User: The target is an archaeal sulfurtransferase TusA family protein, with the sequence MLRPIGEEDDGCVEKSPQRHAIMGGATKPAPTHRLNVLGFHCPVPVMKTKEALLGLNKGDVLEVLADDPETRFDMPMVLGRTHHRLLEMQEEHGELRFLIEVDP
The starting antibody Fv, numbered sequentially along each chain, is VH: EVQLVESGAEVKKPGSSVKVSCMASGGTFRHFALSWVRQAPGQGLEWMGGILTILGSPNYAQKFQGRVTITADASTSTVYMELSSLRSEDTAVYYCAREVYFATAEGIIHYMDVWGQGTTVTVSS VL: QSALTQPASLSGSPGQSITISCSGSSSDIGDRNSVSWYQQHPGKAPKLIIYDVSKRFSGVSDRLSGSKSGTTASLTISGLQAEDEADYYCSSYLDNGIVVFGGGTKLTVL

Model: All structures and binding effects discussed here are computed, not measured.

User: What does VH Y101->R, in CDR-H3, do in the first round?

Model: Predicted binding is much weaker. The tyrosine lies against P76, M77 and G80 on a target helix and hydrogen bonds to target R81. The arginine variant has no reliable docked structure, so its contacts are unknown. Trading a flat ring for a positive charge beside R81 is a likely cause. The starting design remains the running best.

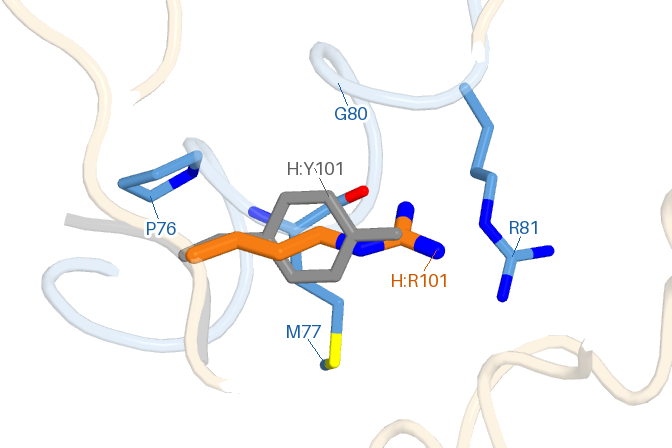
VH Y101->R, laid onto the earlier design's pose near target P76, M77, G80 and R81, with the old side chain gray, the new one orange and target residues blue. Throughout, dashed lines are the polar contacts of just the one model drawn; a bond that most other predictions lack is treated as absent in the text.

User: What about VH I54->V together with VL R32->K and VL D95->A?

Model: This variant is expected to be a weaker binder, and it is not kept. In CDR-H2, VH I54 reaches target C42, P43, D74 and M77, while the shorter valine keeps only D74. VL K32 still puts a positive charge near target R85, but no longer rests against it. VL A95, like the aspartate, only grazes target T82 and H83.

Elsewhere, the VH S57 backbone gains a hydrogen bond to target R81, but VH E99 loses its salt bridge to R81 and VH A33 leaves target M77. Reduced packing may explain the result, though no single mutation can be blamed.

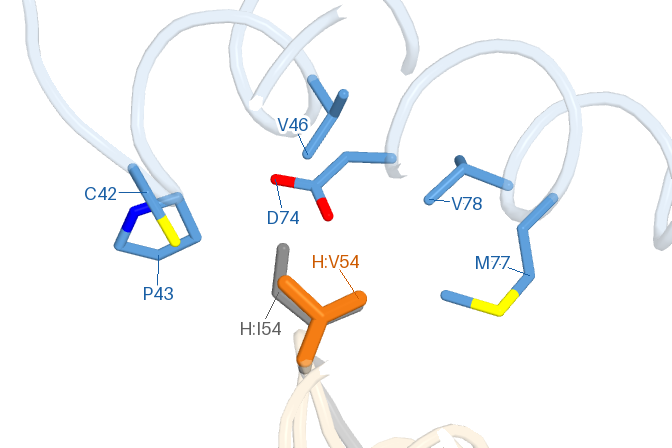
VH I54->V beside target C42, P43, D74 and M77.

User: How does VH A33->L, in CDR-H1, fare?

Model: It is predicted to be strongly deleterious and is dropped. The alanine's methyl group sits against target M77, and with leucine the complex cannot be modelled with confidence. Leucine would suit methionine chemically, so the likelier problem is a lack of room.

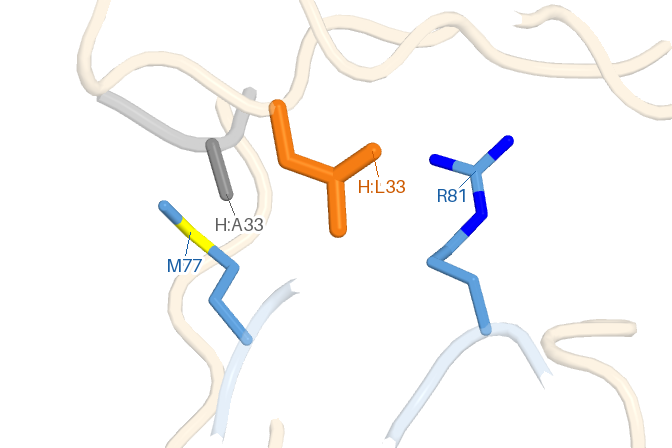
VH A33->L near target M77 and R81.

User: And VH P58->Y, in CDR-H2?

Model: The predicted effect is negative, so the proline stays. It has no consistent contact with the target, and the tyrosine only brushes target R81. Meanwhile, neighboring VH N59 stops packing against R81. Proline restricts the backbone, so it may help by holding that neighbor in position.

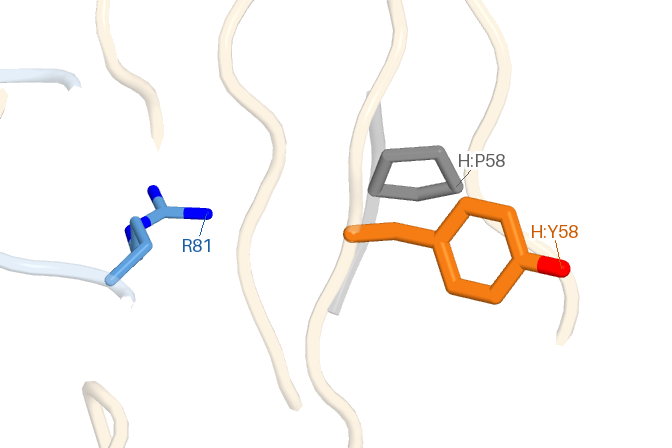
VH P58->Y near target R81.

User: What happens with VH F32->L, VH L52->I and VH S57->E together?

Model: Predicted binding is stronger, and this variant becomes the running best. VH S57 makes only glancing contact with target R81, whereas the longer, negative glutamate forms a salt bridge with K50 on a target helix. VH I52 covers target M77, V78 and R81 as the leucine does, and VH L32, like the phenylalanine, hardly meets M77. The new charge pair is the most visible explanation, but the round does not isolate it. All three mutations carry forward.

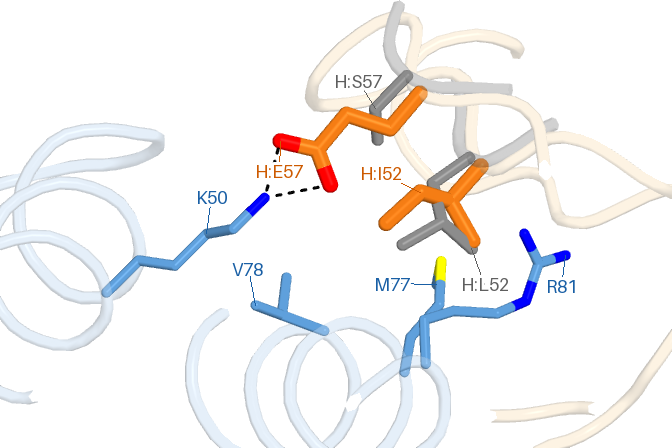
VH L52->I and VH S57->E with target K50, M77, V78 and R81.

User: From there, what do VH L32->Q, VH I52->L and VL D95->G do?

Model: Together they are predicted to be deleterious, and none is kept. The polar VH Q32 loses the faint contact with target M77. Restoring VH L52 leaves that position's partners unchanged, and VL G95 stays at the fringe of target T82 and H83.

The larger shifts are indirect. VH E57 and VH Y101 gain contacts with target R81, and VH A103 gains a backbone hydrogen bond with target P76. However, VH H31 stops packing on target E70, VH A33 leaves M77, and the salt bridge from VH E99 to R81 disappears. The mutations may disturb how the loops sit, but their shares are unclear.

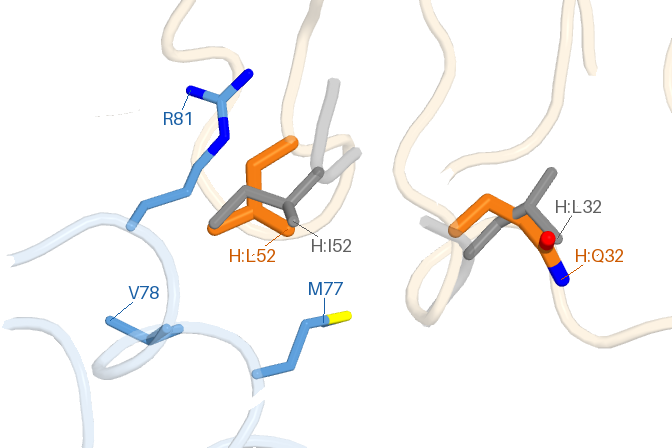
VH I52->L and VH L32->Q near target M77, V78 and R81.

User: What is the effect of VH G50->F, in CDR-H2?

Model: The variant is expected to be a far weaker binder and is discarded. The glycine lies just within reach of target R81, and the phenylalanine variant yields no dependable binding mode. A bulky ring plausibly takes up space needed by R81 or by the binder residues around it.

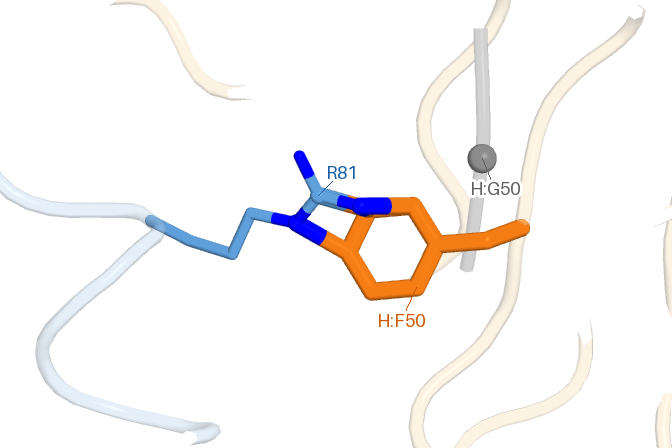
VH G50->F near target R81.

User: How about VH A103->H with VL Y93->V and VL G97->R?

Model: The predicted effect is strongly negative, and the running best stands. VH H103 keeps the alanine's contacts with target P76 and M89, adds L86 and E88, and hydrogen bonds to the L86 backbone. In CDR-L3, VL R97 lies against target R81 and H83 and hydrogen bonds to H83. VH Y101 also gains packing on R81.

The losses center on target G80. VL Y93 covers it and hydrogen bonds to its backbone, while valine makes no lasting target contact. The backbone hydrogen bond from VL G97 to G80 goes too. Losing this grip, or putting another arginine beside R81, may outweigh the added contacts.

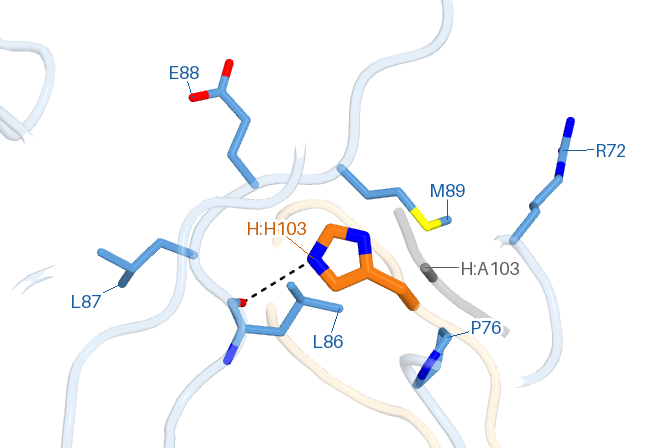
VH A103->H among target P76, L86, E88 and M89.

User: What does VH I54->L do?

Model: It is predicted to be neutral, so the isoleucine stays. Leucine keeps the packing on target P43 and D74 but gives up C42. A hydrophobic side chain of the same size appears to serve about equally well, which suggests this C42 contact is dispensable.

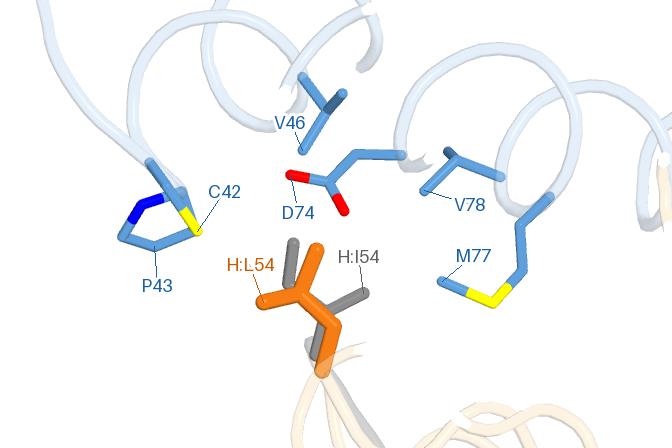
VH I54->L beside target C42, P43 and D74.

User: And the combination of VH G50->D, VH Y101->F and VH A103->I?

Model: Predicted binding is far weaker, and the set is dropped. VH D50 forms a salt bridge with target R81, and the backbones of VH E57 and VH P58 gain hydrogen bonds to it. Yet R81 loses its contacts with VH N59 and its salt bridge with VH E99. VH F101, lacking the hydroxyl, cannot hydrogen bond to R81, and it also leaves target G80 while keeping P76 and M77. VH I103 adds target L86 to the alanine's contacts.

The new salt bridge seems to replace existing interactions instead of adding to them. Crowding at VH position 50 would fit the phenylalanine result too, but either CDR-H3 mutation could contribute.

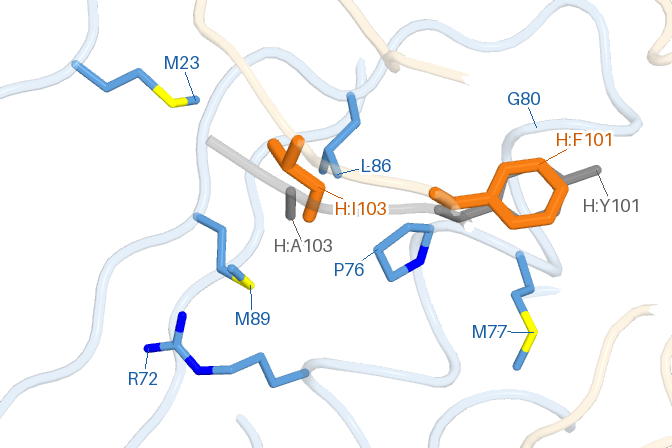
VH A103->I and VH Y101->F near target P76, M77, G80, L86 and M89.

User: What comes of VL N96->G, in CDR-L3?

Model: This mutation is predicted to be beneficial and joins the running best. The asparagine rests against H83 in a target loop, and its backbone hydrogen bonds with that of target T82. Glycine keeps the backbone bond and gives up the packing, so these contacts alone do not explain the gain. Its flexibility may let the loop settle better, since neighboring VL D95 now packs against H83 and hydrogen bonds to it.

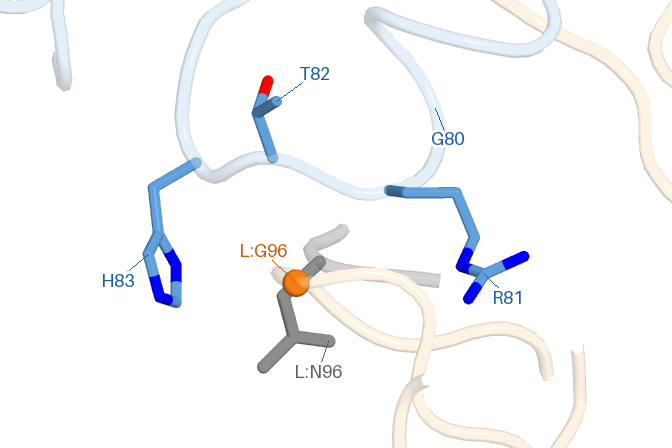
VL N96->G beside target T82 and H83.

User: What does VH Y101->R do in this background?

Model: Again the variant is expected to be a much weaker binder, and the tyrosine stays. This time there is a modelled pose. The arginine gives up the ring's contacts with target P76, M77 and G80 and lies against target R81, bringing like charges together. VH I108 also loses target L79, and VL D95 loses its hydrogen bond to target H83. The tyrosine has no hydrogen bond to R81 in this running best, so lost packing and charge repulsion are the likely causes.

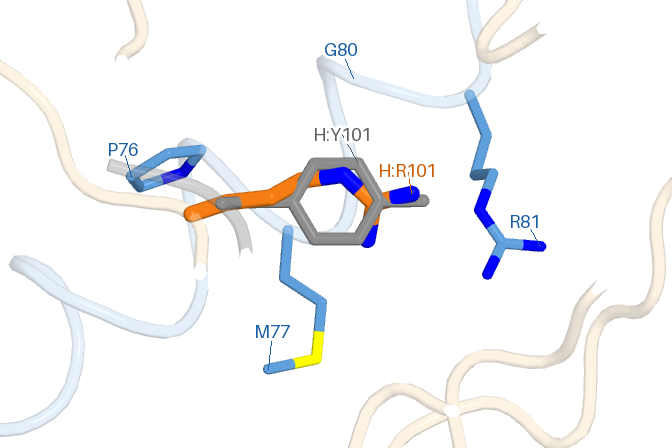
VH Y101->R with target P76, M77, G80 and R81.

User: What about VH E106->S, in CDR-H3?

Model: Predicted binding is essentially unchanged, and the glutamate is retained. It only skims R85 on a target strand, and serine has no stable target contact. Opposite charges this loosely associated probably contribute little.

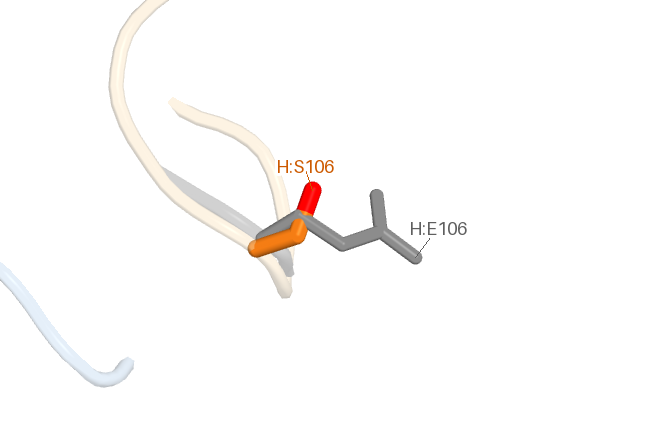
VH E106->S, with no target residue close enough to be drawn.

User: How do VH L55->D, VL Y93->W and VL G97->Y fare together?

Model: The set is predicted to be neutral and is not carried forward. VH L55 packs against target V78, whereas aspartate meets target M47 and forms a salt bridge with K50. VL W93 still covers target G80 but lacks the tyrosine's hydrogen bond. VL Y97 trades the backbone bond with G80 for packing and a hydrogen bond on target R81. In addition, VH N59 stops packing on R81, and VL G96 loses its backbone bond with target T82. Gains and losses may cancel, so none of these mutations is shown to be neutral alone.

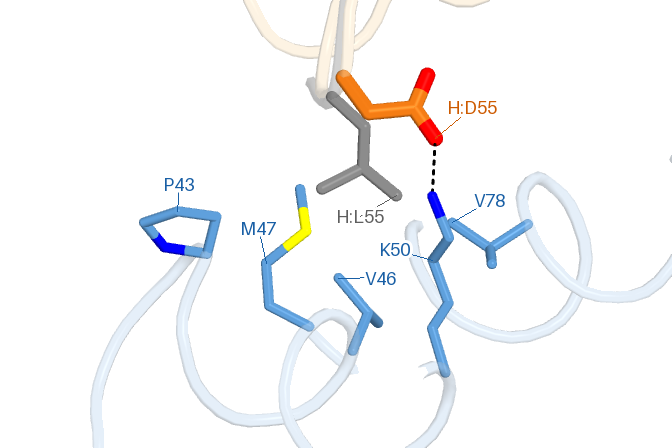
VH L55->D near target M47, K50 and V78.

User: And VL D95->G on its own?

Model: The predicted effect is negative, so the aspartate stays. It packs against target H83 and hydrogen bonds to it, while glycine only skirts target G80, T82 and H83. VL R32 also moves away from the like charge of target R85, but any relief is evidently not enough. Losing the H83 interaction is the likely cost here. It cannot explain the earlier variants with alanine or glycine at this position, which start from designs without that bond and carry other mutations.

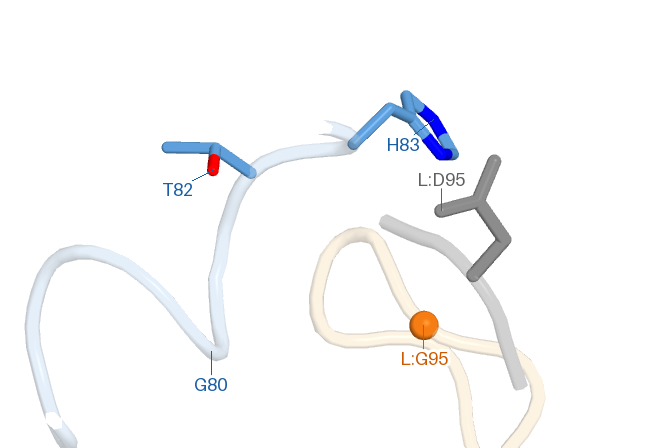
VL D95->G near target G80, T82 and H83.

User: Which design is best overall?

Model: It is the one carrying VH F32->L, VH L52->I, VH S57->E and VL N96->G, and its predicted binding is much stronger than the starting design's. Its sequence is VH: EVQLVESGAEVKKPGSSVKVSCMASGGTFRHLALSWVRQAPGQGLEWMGGIITILGEPNYAQKFQGRVTITADASTSTVYMELSSLRSEDTAVYYCAREVYFATAEGIIHYMDVWGQGTTVTVSS VL: QSALTQPASLSGSPGQSITISCSGSSSDIGDRNSVSWYQQHPGKAPKLIIYDVSKRFSGVSDRLSGSKSGTTASLTISGLQAEDEADYYCSSYLDGGIVVFGGGTKLTVL

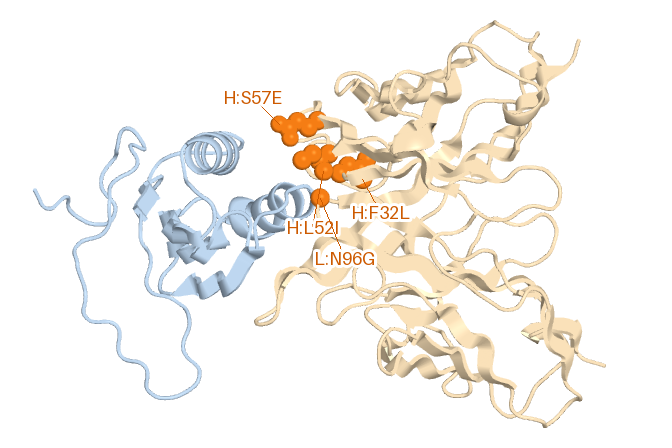
The whole final complex, with the target pale blue, the binder pale orange and the side chains that differ from the start as orange spheres.

User: What does this target want from a binder?

Model: The predictions favor close, largely hydrophobic coverage of the target's helical surface from P76 to R81. VH Y101 supplies an aromatic ring over P76, M77 and G80, flanked by the aliphatic VH I52 and VH I108. A small residue suits VH position 33, against target M77, and isoleucine or leucine suits VH position 54, against target P43 and D74.

Polar contacts surround that core. VH R30 and VH H31 meet target E70, and VH N59 meets target R81. An acidic side chain facing target K50, as in VH E57, is part of a favored combination. In CDR-L3, the predictions favor glycine at VL position 96 and aspartate at VL position 95, facing target H83. VL Y93 and VL G97 hold the target G80 backbone, though aromatic replacements are tolerated in one combination.

The predictions disfavor arginine at VH position 101, bulk at VH positions 33 and 50, and tyrosine in place of VH P58. They also caution against new contacts that displace existing ones, especially around target G80 and R81.